Q: What is the target, and where does the binder sit on it?

A: It is a HEAT repeat domain-containing protein from Stappiaceae, possibly just one domain of it. The site is mostly helical, with a few loop residues, and mixes aromatic and aliphatic side chains with many lysines and arginines. All structures and binding changes here come from computer prediction, not experiment.

Q: The target sequence is: MRMQLAQILRKWDGKDTAPLEHAYSSFATEPDFTVHLVELCEIEECERGATWLLKHYVAKSRSGLPEQLAARHAAFAPKLTDWEARLHFLQYFEHLQIPEHLEDPLRQMIDSGLTSENKFVRAWSHYALAVLAQRFPAHKSHAIETLERSDACETAGSVKVRIRKALEKLKV

The starting design, a 69-residue minibinder, is: MAKSLEEELKERFEEIEDELFDIQMELYREFADESDGSELERIMNVLDRRYFELERRFYEFEEALEREQ

Predicted starting complex, target first:
Amino acid sequence: MRMQLAQILRKWDGKDTAPLEHAYSSFATEPDFTVHLVELCEIEECERGATWLLKHYVAKSRSGLPEQLAARHAAFAPKLTDWEARLHFLQYFEHLQIPEHLEDPLRQMIDSGLTSENKFVRAWSHYALAVLAQRFPAHKSHAIETLERSDACETAGSVKVRIRKALEKLKV
Amino acid sequence: MAKSLEEELKERFEEIEDELFDIQMELYREFADESDGSELERIMNVLDRRYFELERRFYEFEEALEREQ
């Protein structure tokens, strides 16, 4: 399974999701599927597809990863290089259990995305900031101030929508 | 506990909003390698403005529904 998944992900054109959907339907019921996906996220050639499959898994199962696996993946996430791989992580981040010692490295990753020229990464970085601040509330007021400042300056509608959702999450 | 109709409608709208966001990202992924990035940027700006307008209309609908309680 892992070697077949790796071959699919290395050969993937990075655009057409049909091969990824077929890989999911073929392997998602295998007992080590998510372990292999996390391992494949750590291979640069595979990270875009592997994080896509993790996002797809979280969406369909409505569950996150087992705690130990989530911690491994979150510890690696700041090393993801592909913009879409980072986007996928920011999107499923709210469904992961994150150990306290990872708060700072993840906050640095999220902070770098708040000013990304890629609006998709920028949008979900703002939402992830709220998720992090809700989990680890020491910096919650600062997160709210940052989000309010970003909302005042932001011009992309999709980013403004995510900032609004982020503020709703923190102010309730 | 049972979800109200309003709670279920809000969840449906959020799912639609997330899907629309992903459609924009998928279009960007498909065409980001094009040598003429200015045309893609104009298209993405149009889609982005429509997405924001749609989200505002979902919000207005949600408020209208709450007032009819």
């Amino acid at each position: 399974m892992r070697m077949q998944l790796a071959q699919i992900l290395r050969k993937w054109d990075g655009k057409d999701t049909a091969p990824l959907e077929h890989a999911y339907s073929s392997f998602a019921t295998e007992p080590d599927f998510t372990v292999h996906l996390v391992e494949l996220c750590e291979i640069e050639e595979c990270e875009r597809g592997a994080t896509w499959l993790l996002k797809h898994y979280v969406a369909k199962s409505r569950s996150g990863l087992p705690e130990q696996l989530a911690a491994r993946h979150a510890a690696f996430a700041p090393k993801l290089t592909d913009w879409e791989a980072r986007l996928h992580f920011l999107q499923y981040f709210e469904h992961l259990q994150i150990p306290e010692h990872l708060e700072d490295p993840l906050r640095q990753m999220i902070d770098s995305g708040l000013t990304s020229e890629n609006k998709f990464v920028r949008a979900w970085s703002h939402y992830a900031l709220a998720v992090l601040a809700q989990r680890f509330p020491a910096h919650k007021s600062h997160a709210i101030e940052t989000l309010e400042r970003s909302d005042a300056c932001e011009t992309a509608g999709s980013v403004k929508v995510r900032i609004r959702k982020a503020l709703e999450k923190l102010k309730v | 506990m049972a979800k109200s109709l309003e709670e279920e409608l809000k969840e449906r709208f959020e799912e639609i909003e997330d899907e629309l966001f992903d459609i924009q990202m998928e279009l960007y992924r498909e065409f980001a390698d094009e040598s003429d990035g200015s045309e893609l940027e104009r298209i993405m700006n149009v889609l982005d403005r429509r997405y924001f307008e749609l989200e505002r209309r979902f919000y207005e609908f949600e408020e209208a529904l709450e007032r009819e309680q």

Each candidate is compared with the parent, the best design so far. What does E30R do?

A: It is predicted to be neutral, so the parent stays. Binder Glu30, in the first helix, hydrogen-bonds through its backbone to target Lys15. Arginine instead forms a salt bridge with target Asp16, and binder Tyr51 gains a hydrogen bond to target Arg162, with no net benefit.

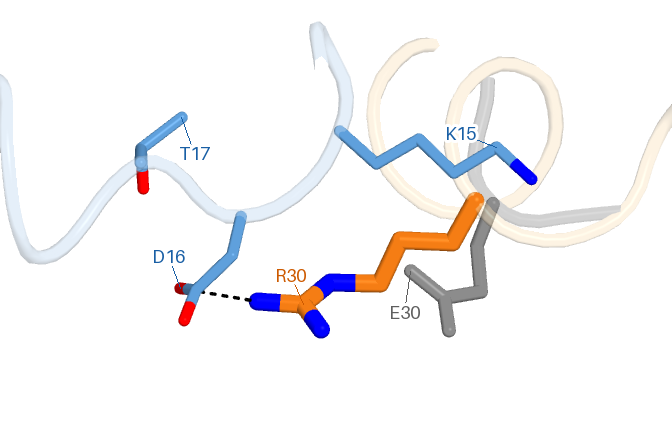
E30R near target Lys15, Asp16 and Thr17, with the old side chain gray, the new one orange and target residues blue. Each close-up shows one of several predicted models, with close polar atoms joined by dashes; some don't hold up in repeat predictions, and the text doesn't count them.

Q: What about E14D+R29Y+M44L?

A: This candidate is expected to be a weaker binder and is dropped. In the parent, binder Glu14 only grazes target Lys165, and Met44, in the binder's second helix, rests on target Phe120. Binder Arg29 hydrogen-bonds to the backbone of target Lys15 and pairs with target Glu84, a salt bridge tyrosine cannot make. The candidate has no reliable modelled position, and no single substitution can be blamed.

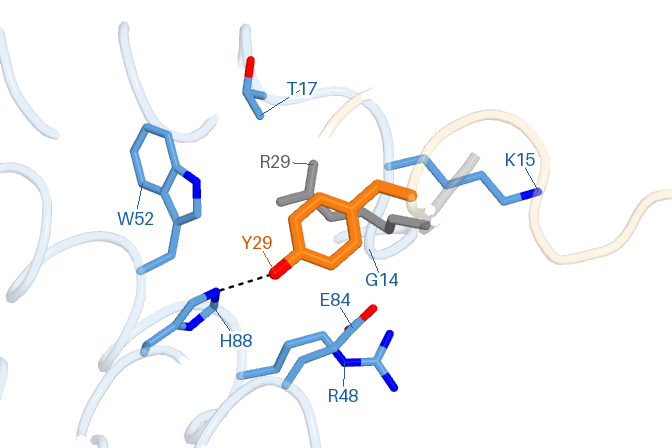
R29Y with target residues including Lys15, Arg48 and Glu84.

Q: And E14V+D48N+Y51R?

A: It is predicted to impair binding greatly and is set aside. Binder Asp48, in the second helix, forms a salt bridge with target Lys119 and hydrogen-bonds to the backbone of target Gly157 and Ser158 and to the serine's side chain. Binder Tyr51 lies against target Ser158 and Val161. Losing an acid while adding arginine beside a basic surface could be costly, but the placement is uncertain and Glu14 changes too.

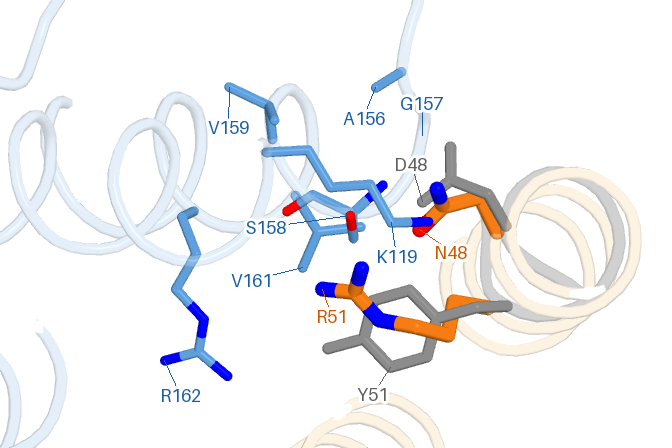
D48N and Y51R laid onto the parent's pose, near target Lys119, Gly157, Ser158, Val161 and Arg162.

Q: How does Y28L fare?

A: It is predicted to be strongly deleterious and is rejected. Binder Tyr28, in the first helix, nestles against target Trp83 and Phe120. With leucine, no dependable complex emerges. Presumably the smaller, branched side chain cannot cover those aromatics as a broad ring does.

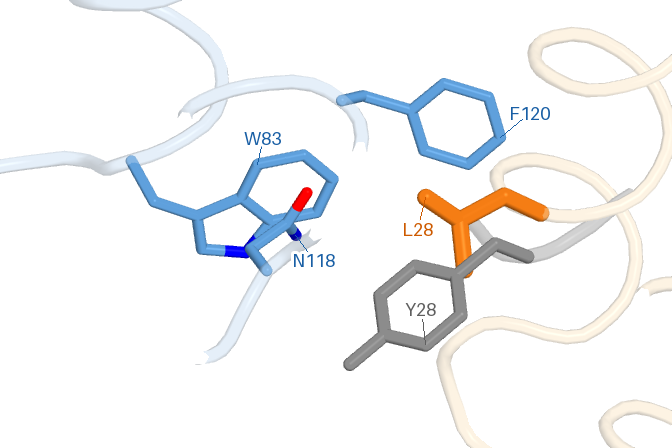
Y28L beside target Trp83, Asn118 and Phe120.

Q: What happens with F21W?

A: Binding is predicted to be about unchanged, and phenylalanine stays. Either ring at this first-helix position contacts target Phe120, Ala123, Trp124 and Ser158, so there seems to be room for the larger one. Elsewhere, binder Phe52 gains contact with target Val161, while binder Asp18 loses its salt bridge to target Arg162.

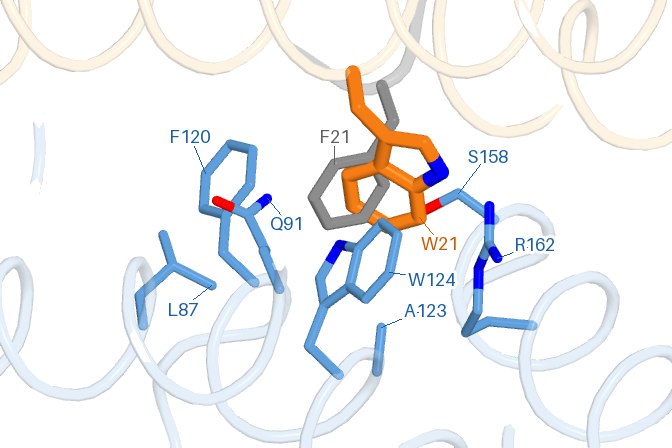
F21W among target residues including Phe120, Ala123, Trp124 and Ser158.

Q: And D22H?

A: It is predicted to impair binding and is discarded. Binder Asp22 forms a salt bridge with target Lys55 and a hydrogen bond with target Gln91. The histidine candidate cannot be placed with confidence, plausibly because a mostly uncharged ring is a poor partner for the lysine.

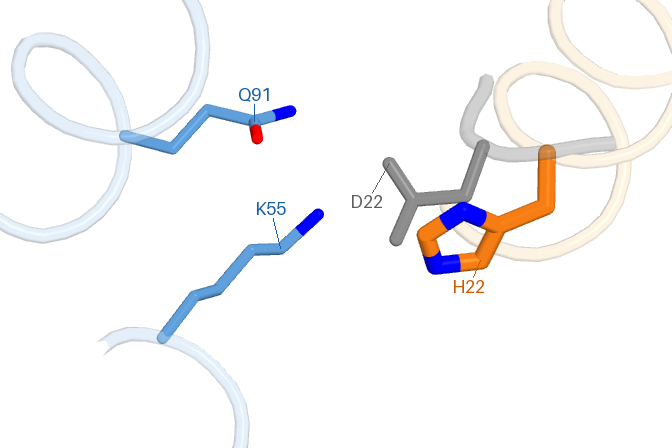
D22H beside target Lys55 and Gln91.

Q: What does D33E do?

A: It is predicted to be neutral, leaving the parent in place. Asp33, in the loop between the binder's helices, only brushes target Lys15, and the longer glutamate finds no lasting contact.

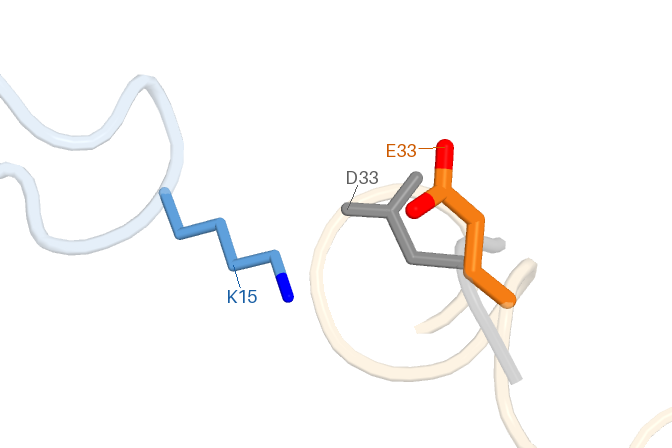
D33E near target Lys15.

Q: How about M25V?

A: This candidate is expected to be a much stronger binder and becomes the parent. Binder Met25, in the first helix, contacts target Trp83, Glu84, Leu87 and Phe120. Valine keeps the hydrophobic partners and no longer touches the glutamate. A compact, less flexible side chain may let the helix seat better, though the contacts alone do not explain so large a gain.

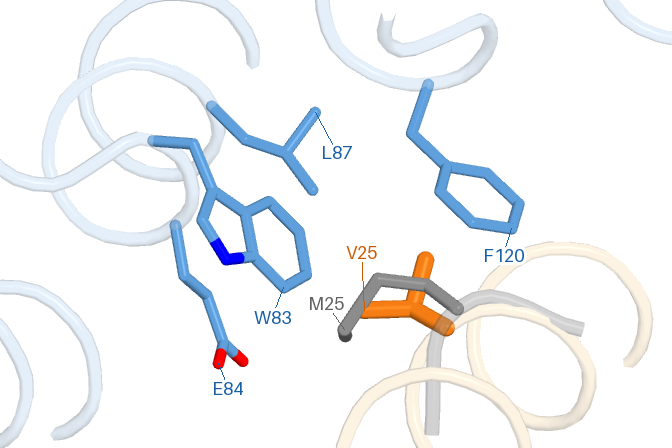
M25V among target Trp83, Glu84, Leu87 and Phe120.

Q: With Val25 in place, what does Y28F+E30F+D33Y do?

A: It is predicted to be strongly deleterious and is not kept. Binder Phe28 still meets target Trp83 and Phe120, but lacks the hydroxyl. Binder Phe30 leans on target Lys15 and Asp16, where glutamate hardly reached Lys15. In this parent, binder Asp33 forms a salt bridge with that lysine, whereas Tyr33 merely skims target Trp83. Trading acids for rings near a lysine may hurt, but the three effects cannot be separated.

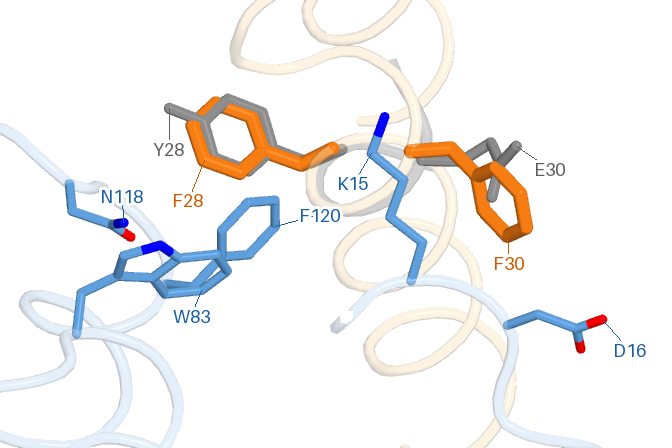
Y28F and E30F near target Lys15, Asp16, Trp83 and Phe120.

Q: And E55D?

A: It is predicted to improve binding and is carried forward. Binder Glu55, in the second helix, touches target Val161 and pairs with target Arg164. Aspartate keeps both and adds a salt bridge to target Lys165. The shorter side chain may hold its charge better between the basic residues.

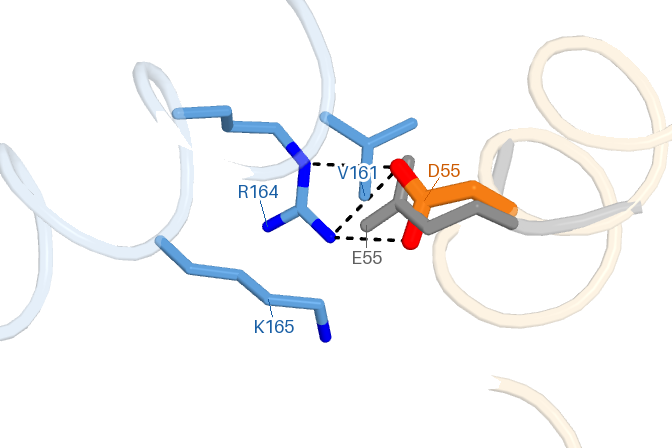
E55D beside target Val161, Arg164 and Lys165.

Q: What is the effect of R29S?

A: It is predicted to be neutral, and arginine is retained. Binder Ser29 hydrogen-bonds to target Glu84, giving up the salt bridge and the contacts with target Lys15. Binder Met44 also leaves target Phe120. Arginine sits near the like-charged target Arg48, so relief of that repulsion may offset the losses.

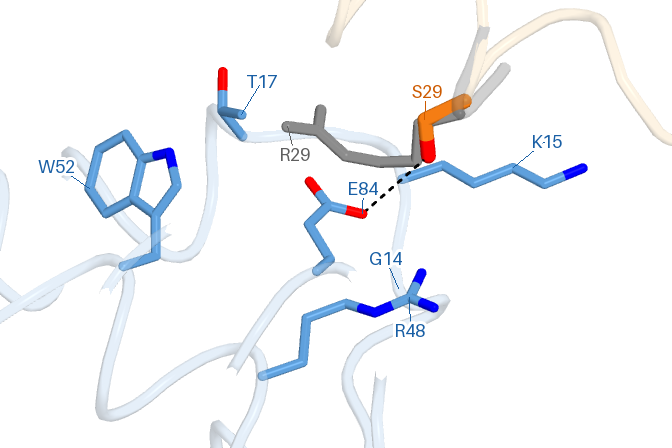
R29S with target residues including Lys15, Arg48 and Glu84.

Q: What about D22E+Q24M+Y59V?

A: The combination is predicted to be beneficial and becomes the parent. Binder Glu22 preserves aspartate's links to target Lys55 and Gln91. Binder Met24 gives up glutamine's hydrogen bond to target Lys119 but stays against target Phe120, a good match for a nonpolar side chain. In the second helix, binder Val59 settles against target Arg164, where tyrosine only grazed Arg164 and Glu168. Binder Asp33 loses its salt bridge to target Lys15. The gain cannot be assigned to any one substitution.

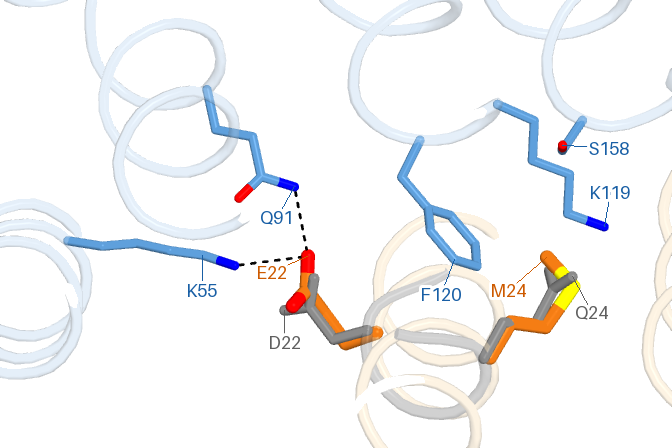
Q24M and D22E near target Lys55, Gln91, Lys119 and Phe120.

Q: How does L20F+I23L+Y51L fare?

A: It is predicted to leave binding much the same and is not adopted. Binder positions 20 and 23 make no persistent target contact before or after. Binder Leu51 keeps tyrosine's contact with target Ser158 but not Val161. Binder Met44 loses target Phe120, and binder Asp48 loosens its hold on target Gly157 and Ser158. Why these losses cost so little is unclear.

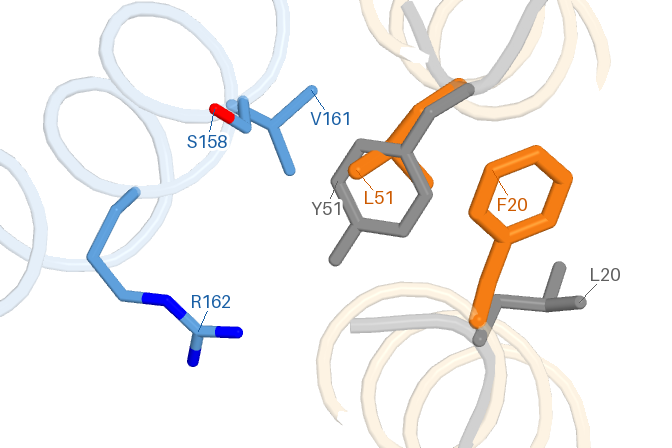
Y51L and L20F, with target Ser158, Val161 and Arg162.

Q: And F52Y?

A: It is predicted to be neutral, so the parent stands. Both rings lie against target Gly157 and Lys160 from the binder's second helix, and the added hydroxyl finds no new partner.

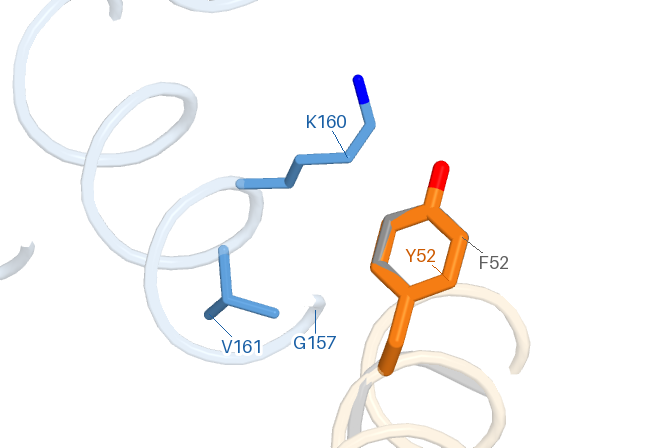
F52Y beside target Gly157, Lys160 and Val161.

Q: What does E14W+D48L+V59D do?

A: This candidate is expected to be a far weaker binder and is dropped. In the parent, binder Glu14 sits near the like-charged target Glu168, and binder Val59 touches target Arg164. Leucine at binder position 48 can form neither aspartate's salt bridge to target Lys119 nor its hydrogen bonds to target Gly157 and Ser158. That is a likely cause, but there are three substitutions and no trustworthy structure.

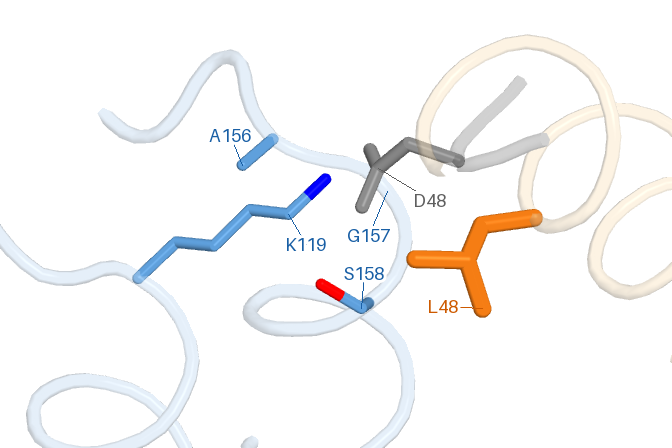
D48L laid onto the parent's pose, near target Lys119, Ala156, Gly157 and Ser158.

Q: And V59Q?

A: It is predicted to be neutral, and valine remains. Binder Gln59 rests on target Arg164 just as valine does, suggesting that this position accepts polar and nonpolar side chains.

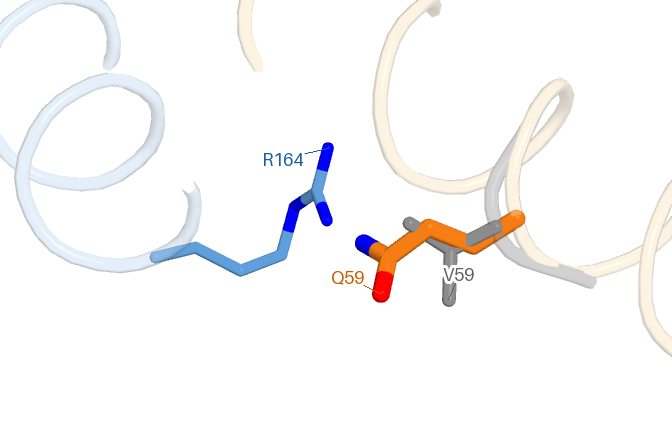
V59Q beside target Arg164.

Q: Which design comes out best overall?

A: The one carrying D22E+Q24M+M25V+E55D+Y59V. It is expected to be a much stronger binder than the starting design, and its interface is confidently modelled, although binder Asp55 now pairs with target Arg164 and no longer with Lys165.

Its sequence is: MAKSLEEELKERFEEIEDELFEIMVELYREFADESDGSELERIMNVLDRRYFELDRRFVEFEEALEREQ

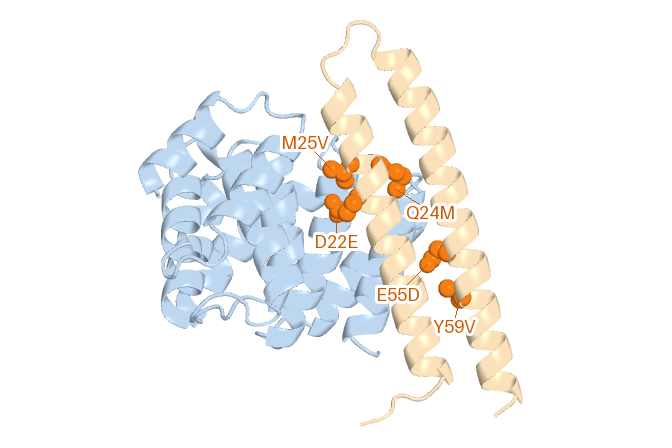
The final complex, with the target pale blue, the binder pale orange and side chains that differ from the start as orange spheres.

Q: So what does this target want from a binder?

A: The predictions favor a hydrophobic center on the binder's first helix, covering target Trp83, Leu87, Phe120 and Trp124. That means phenylalanine or tryptophan at 21, compact valine at 25 and tyrosine at 28, with methionine at 24 supported only in combination.

Around that center, they favor binder acids facing the target's basic residues: aspartate or glutamate at 22 for Lys55, aspartate at 55 for Arg164, and aspartate at 48 for Lys119 and the Gly157 and Ser158 backbone. Binder positions 29, 30, 33, 52 and 59 each tolerate the alternative tried alone.

They argue against leucine at 28 and histidine at 22. They also caution against replacing binder Asp48 or combining Phe28 with aromatics at 30 and 33, though those warnings rest only on candidates with several substitutions.